Interviewer: The starting design is a 78-residue minibinder against an Ig-like domain-containing protein from Eubacteriales.

Target: MTITLASGKKQVISVTVQKTTVRTTKITGLKSSVTVARNKKLTLKPVISPITSQEKVTYSSSNKKIATVSSSGVITGKKKGTAYITVKSGKIRKKVKVVVMS

Starting design: SMLRDEILETSNTYSEVFEMLAEEEEPDRRAIRELRRDMRKNFKDLMKDAKKERDKDLERLTKKKFEKLEKKFDKFLN

Computed backbone of the complex, before any changes:
Amino acid sequence: MTITLASGKKQVISVTVQKTTVRTTKITGLKSSVTVARNKKLTLKPVISPITSQEKVTYSSSNKKIATVSSSGVITGKKKGTAYITVKSGKIRKKVKVVVMS
Amino acid sequence: SMLRDEILETSNTYSEVFEMLAEEEEPDRRAIRELRRDMRKNFKDLMKDAKKERDKDLERLTKKKFEKLEKKFDKFLN
């Protein structure tokens, strides 16, 4: 980038923009435990900090026969019992205990 | 295979949940024992599924992942 001084002299400023990945530092907005009826749905709404994070949210279930979770965080109760849903963004992870009622 | 992916995902998820429970300031040992019981039941079912496919590699993978998890629980609970 070139700037012009009041004297009319030009000065070249070298600007290097390094794109760094904005990483997740915190996940909030999750209860430690939730309850869902069989064949009913509940959507997790995690809040990722900083809001500019580029690390996508992923989900997994400890037992898909009891409860499943979609890529969008929608839990479906399948069978009476308990399962854990993990919520991850980069290196940050949280667990949610899911109690599926009859 | 889809069963292979399920075995790997299940194993990783139990490991992560165990670590999060065990890393709490005051770990809830009852919750950890419940997790272990759930894990044992789930891996029993995964082993049945691996045997139905008559795939010795899936059986070995299931056993390997189960034994690794069992050691983690034993180390903490004992």

How does the binder sit?

Designer: The structures and binding outcomes here are computed predictions, not measurements. Helix 1 lies across the target's strands and an adjoining loop. Its T13, Y14 and V17 cover the target's S60 to S62 and Y84, while M20 and L21 rest on the target's R93 to K95. From helix 2, L35 meets target Y84, and N42 meets target S62 and N63. Binder glutamates form salt bridges with the target's K64, K88, R93, K95 and K97.

Interviewer: What does the first mutation, E to S at binder position 9, do?

Designer: Predicted binding is greatly reduced. E9, on helix 1, touches target S60 and pairs with target K64. Serine is short and uncharged, probably unable to replace that link, and the variant has no reliable placement.

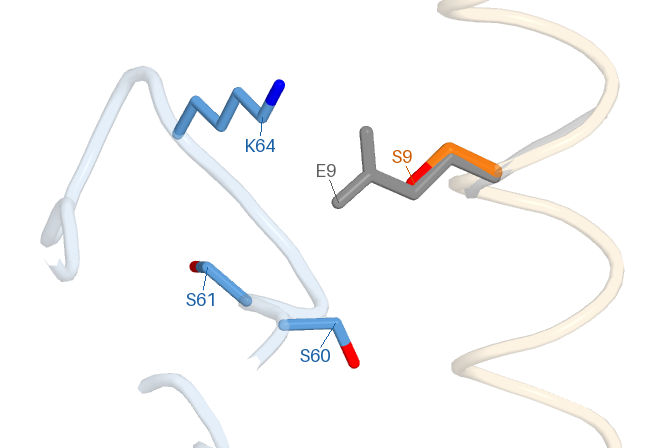
E to S at position 9, overlaid on the earlier pose, with the old side chain gray, the new one orange, and target S60, S61 and K64 blue. The close-ups each come from a single predicted structure, whose polar contacts are dashed; a bond that most other predictions lack is treated as absent in the text.

Interviewer: And A to V at position 22 with L to M at position 35?

Designer: Predicted affinity is much higher, making this the running best. Position 22 has no stable target contact either way, and M35 lies against target Y84 as leucine does. Elsewhere, binder E6 gains a salt bridge to target K65, and binder V17 reaches target K95. Flexible methionine may settle better against the ring, but neither mutation is tested alone.

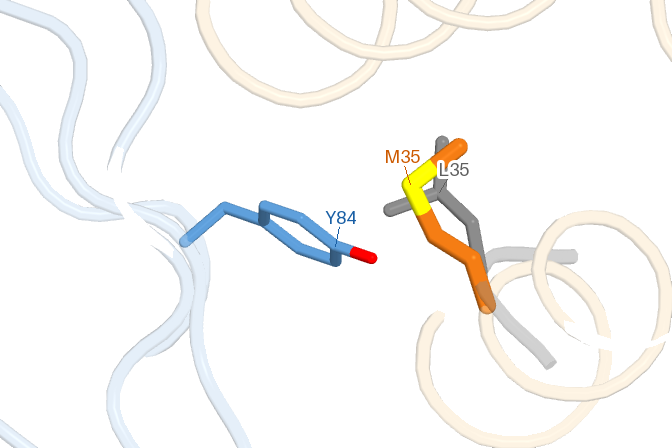
L to M at position 35, beside target Y84.

Interviewer: What about E to Y at position 9 with E to P at position 16?

Designer: The pair is predicted to impair binding severely, leaving no dependable pose. In the running best, these glutamates pair with target K64 and K88, and E9 also hydrogen-bonds to the target's S61 backbone. Both charges go, and proline may distort helix 1.

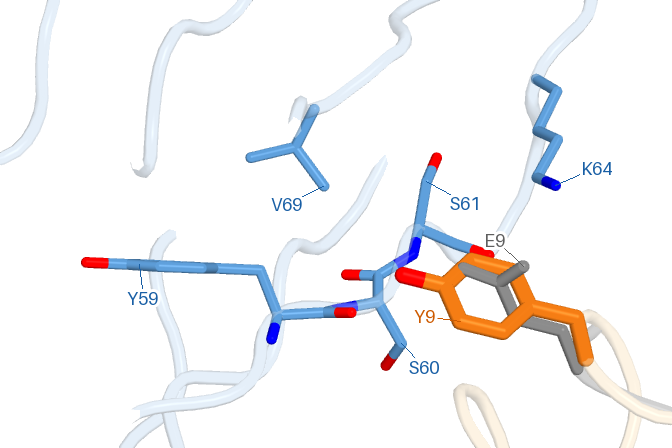
E to Y at position 9, overlaid on the earlier pose near target S60, S61 and K64.

Interviewer: And E to F at position 9 alone?

Designer: Predicted affinity is far lower, and the binder's placement becomes uncertain. Phenylalanine can supply neither glutamate's salt bridge nor its hydrogen bond, which suggests that bulk cannot replace the carboxylate.

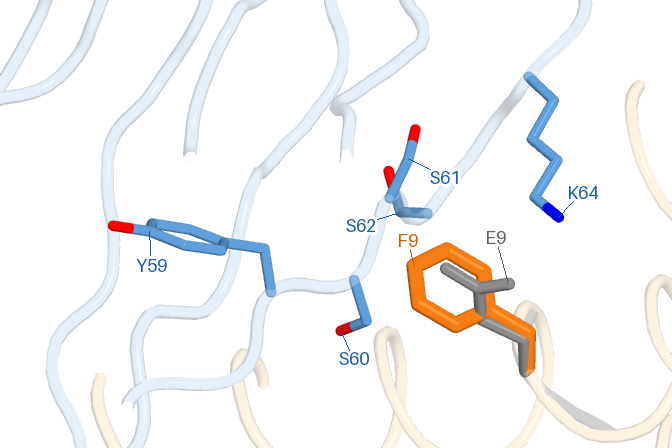
E to F at position 9, overlaid on the earlier pose near target S60, S61 and K64.

Interviewer: How does T to K at position 13 fare?

Designer: It is predicted to weaken binding sharply, with no convincing pose. T13 hydrogen-bonds to target S60 and nestles against target S61 and S62. Lysine is probably too long here, and it brings positive charge toward an already positive surface.

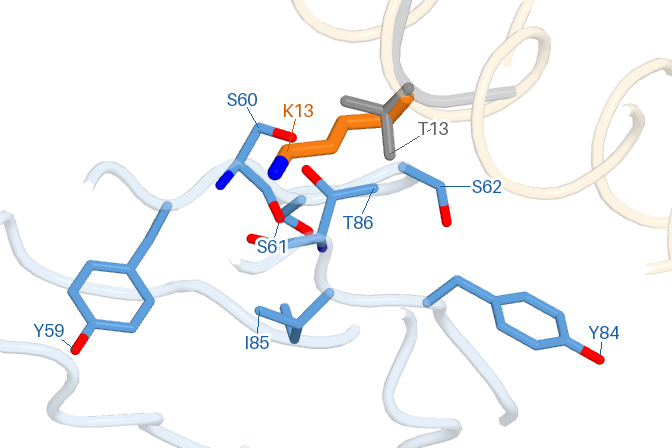
T to K at position 13, overlaid on the earlier pose near target S60, S61, S62 and Y84.

Interviewer: L to P at position 21?

Designer: Predicted binding is greatly reduced, and no clear arrangement emerges. L21 leans on target K95. Proline offers less reach and lacks the backbone hydrogen a helix uses, so it may unsettle helix 1.

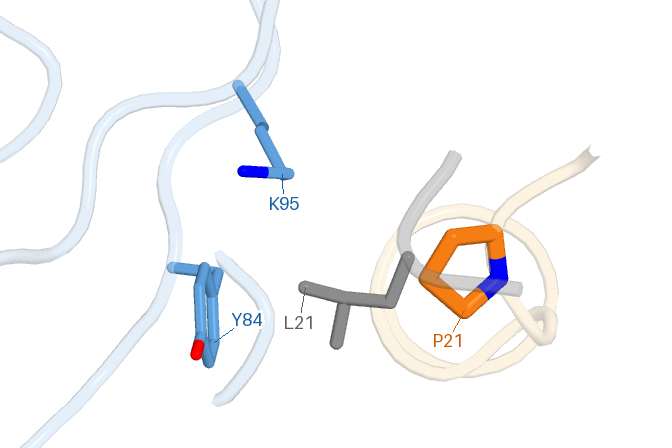
L to P at position 21, overlaid on the earlier pose near target Y84 and K95.

Interviewer: L to M at position 21?

Designer: Predicted binding is improved, and this becomes the running best. M21 keeps the contact with target K95 and adds target Y84, perhaps because its unbranched chain can bend toward both. Binder T13 also gains a hydrogen bond to the target's S61 backbone.

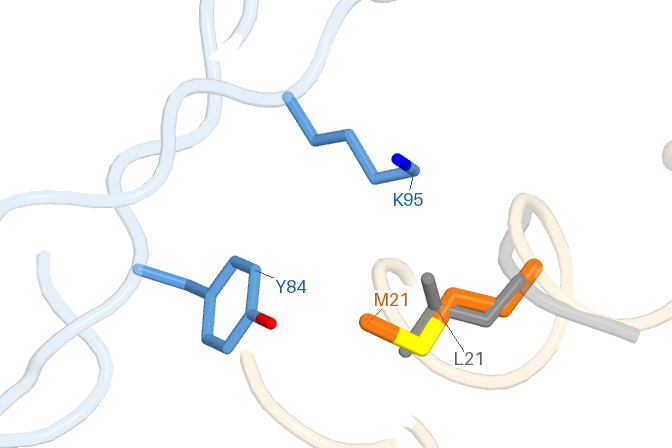
L to M at position 21, beside target Y84 and K95.

Interviewer: What comes of V to L at position 17 with M to F at position 21?

Designer: Predicted affinity is much lower. Both positions still touch target Y84 and K95, but binder E6 loses target K65, and binder E9 loses target S60 and S61. The added bulk may shift helix 1, though the trial cannot separate the mutations.

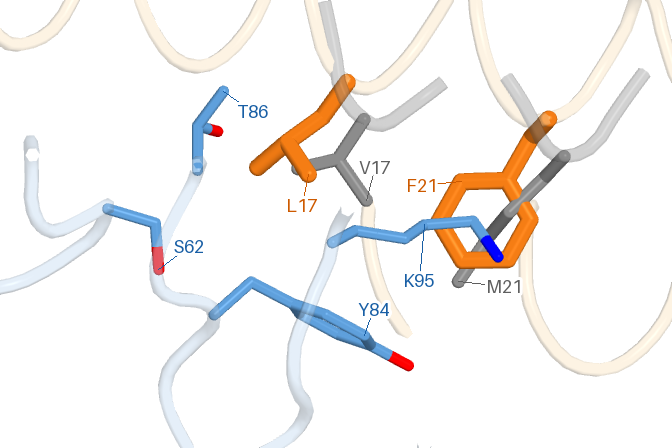
V to L at position 17 and M to F at position 21, near target Y84 and K95.

Interviewer: And E to D at position 19 with E to A at position 24?

Designer: Together they are predicted to weaken binding. E19's salt bridge to target R93 dwindles to a glancing contact with the shorter aspartate. In the binder's loop, alanine gives up E24's bridge to target K95. Either loss could be responsible.

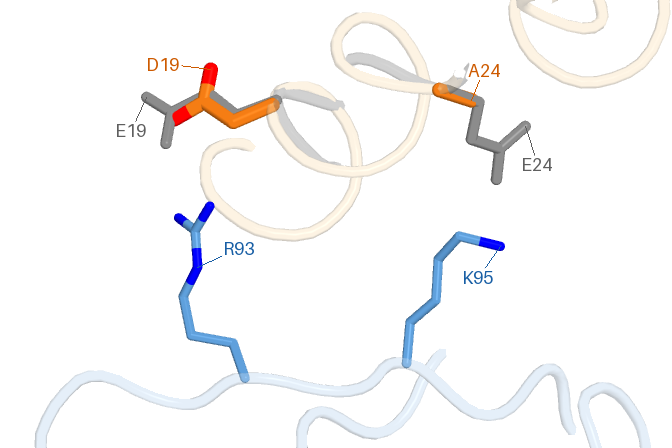
E to D at position 19 and E to A at position 24, with target R93 and K95.

Interviewer: What happens with T to A at position 10?

Designer: It is predicted to strengthen binding and joins the running best. Either residue only grazes target S61 and S62. Elsewhere, binder Y14 and D38 gain contact with target Y84, D38 with a hydrogen bond. Meanwhile, binder M21 leaves that ring, binder D45 leaves target K65, and binder T13 loses its hydrogen bond to target S61. The smaller, helix-friendly alanine may let the interface resettle.

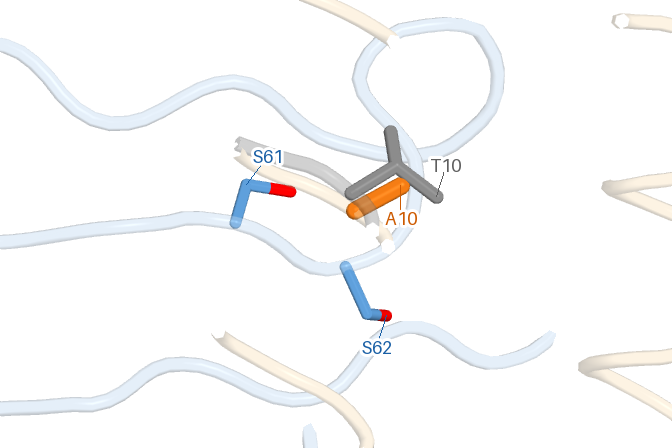
T to A at position 10, beside target S61 and S62.

Interviewer: How about E to L at position 9 with Y to D at position 14?

Designer: Predicted binding is heavily reduced, without a trustworthy pose. Leucine cannot make E9's polar links, and aspartate removes the ring that lies against target S62 and Y84. Earlier trials suggest that losing E9 could be enough.

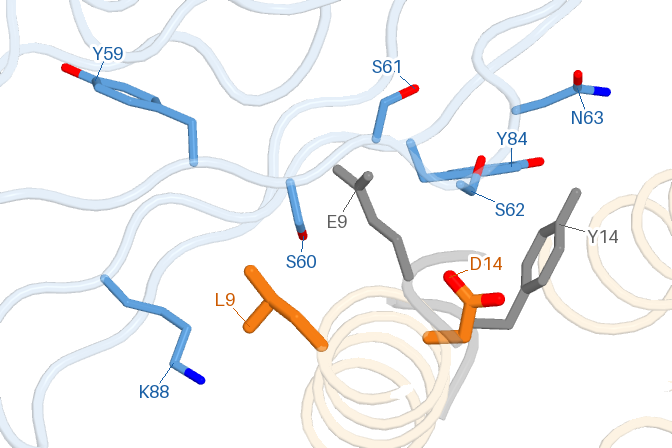
E to L at position 9 and Y to D at position 14, overlaid on the earlier pose near target S60, S62 and Y84.

Interviewer: E to G at position 6?

Designer: Predicted binding is essentially unchanged, so the running best stands. Helix 1 loses a salt bridge to target K65, which appears dispensable.

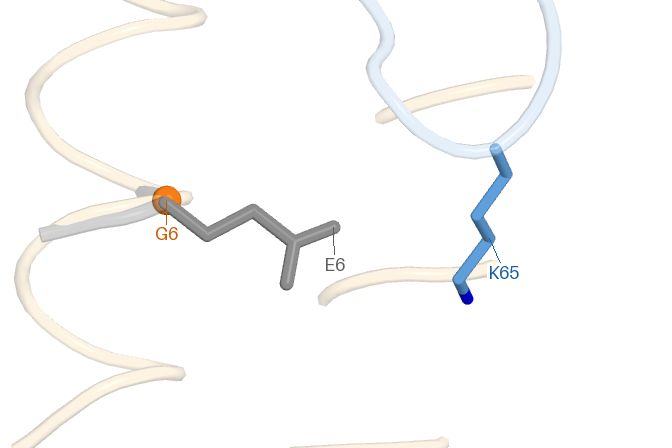
E to G at position 6, with target K65.

Interviewer: And E to Y at position 34?

Designer: Predicted affinity stays about level, and the mutation is not kept. Tyrosine gives up the salt bridge to target K97 without finding a lasting contact, and binder D38 packs less against target Y84. This helix 2 bridge also seems optional.

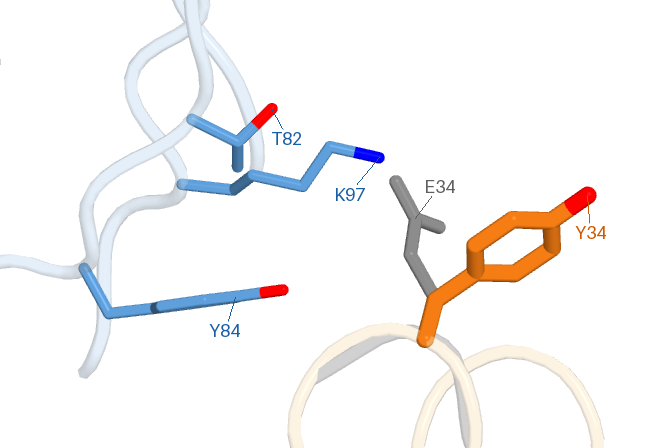
E to Y at position 34, near target T82, Y84 and K97.

Interviewer: What does E to D at position 16 do?

Designer: It leaves predicted binding about the same. Glutamate rests against target K88 and pairs with its charge, whereas aspartate loses the packing but bridges to target K88 and R93. The trade may be even, and E16 stays.

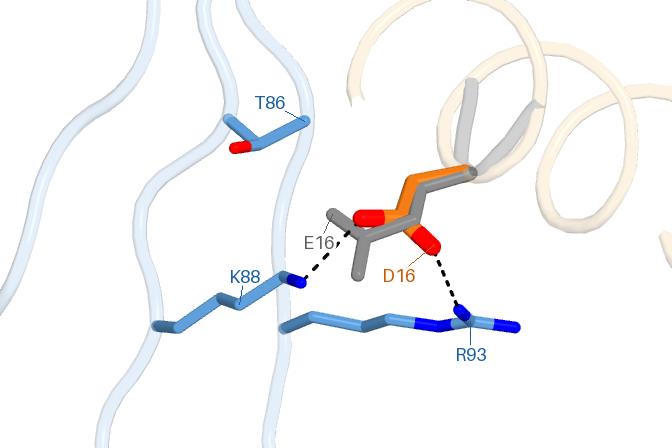
E to D at position 16, near target T86, K88 and R93.

Interviewer: Suppose E to D at position 16 comes with K to G at position 41?

Designer: Predicted binding is again about unchanged, and neither is carried forward. D16 makes the same trade, while position 41, on helix 2, has no persistent target contact as lysine or glycine.

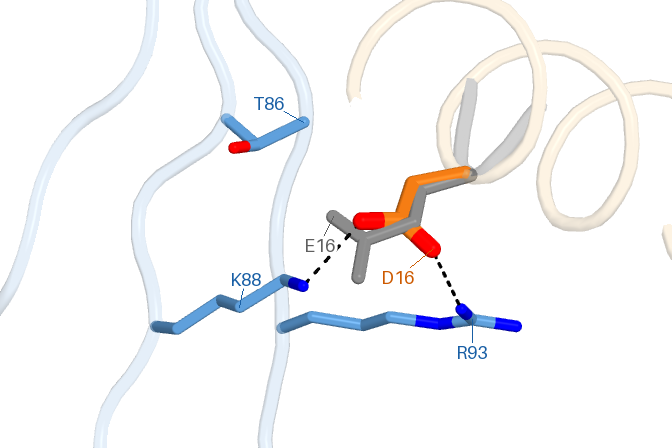
E to D at position 16, with target T86, K88 and R93.

Interviewer: D to W at position 38?

Designer: That is predicted to impair binding greatly, leaving the pose unresolved. D38, on helix 2, touches and hydrogen-bonds to target Y84. Tryptophan removes the carboxylate and probably crowds the site.

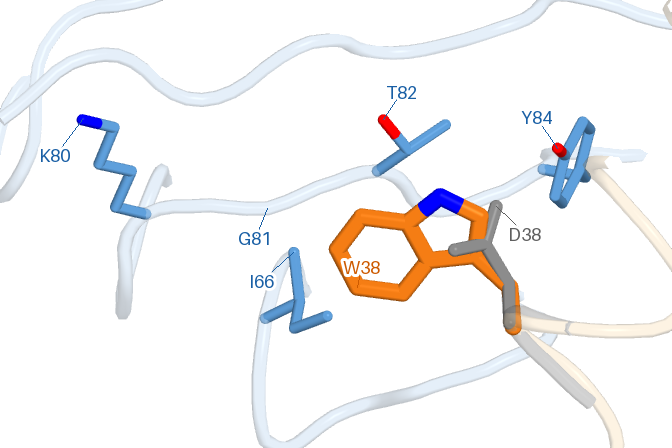
D to W at position 38, overlaid on the earlier pose near target T82 and Y84.

Interviewer: And T to V at position 13?

Designer: Predicted affinity is about the same, so T13 stays. Similar in size, valine loses the hydrogen bond to target S60 but touches the target's S60, S61, S62, Y84 and T86. Considering lysine's result too, a compact shape seems to matter more than the hydroxyl.

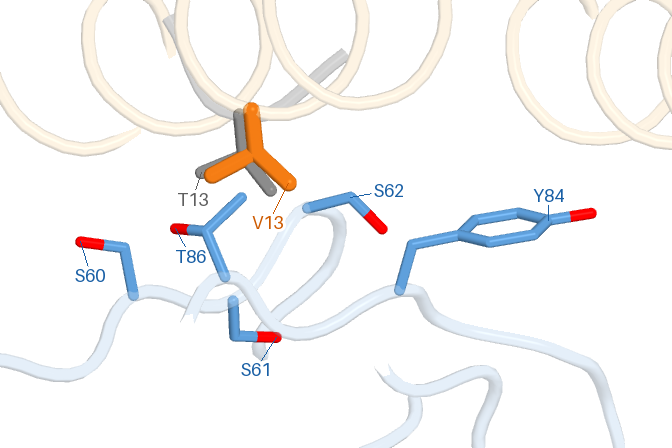
T to V at position 13, among target S60, S61, S62, Y84 and T86.

Interviewer: Which design is best overall?

Designer: The one combining T to A at position 10, L to M at position 21, A to V at position 22 and L to M at position 35. Its predicted affinity is far higher than the starting design's, and its interface is modelled with confidence.

Its sequence: SMLRDEILEASNTYSEVFEMMVEEEEPDRRAIREMRRDMRKNFKDLMKDAKKERDKDLERLTKKKFEKLEKKFDKFLN

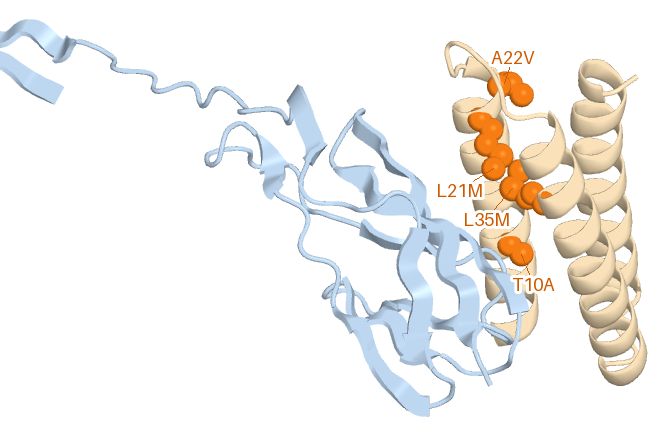
The whole final complex, with the target pale blue, the binder pale orange, and side chains that differ from the start as orange spheres.

Interviewer: What does this target want from a binder?

Designer: The predictions favor close packing around the target's Y84 and serine stretch, bordered by acidic side chains facing its lysines and arginine. Binder E9 has the strongest support, since every variant replacing it has much lower predicted affinity. The predictions also favor alanine at binder position 10, compact threonine or valine at 13, flexible methionine at 21, and aspartate over tryptophan at 38.

Binder Y14, V17, E19, V22, E24 and M35 look worth keeping, though their evidence comes from paired mutations. Position 16 accepts either acid, and the bridges from E6 and E34 each seem expendable. The models argue against proline in helix 1, lysine at 13, extra bulk at 17 and 21 together, and giving up the bridges from 19 and 24 at once.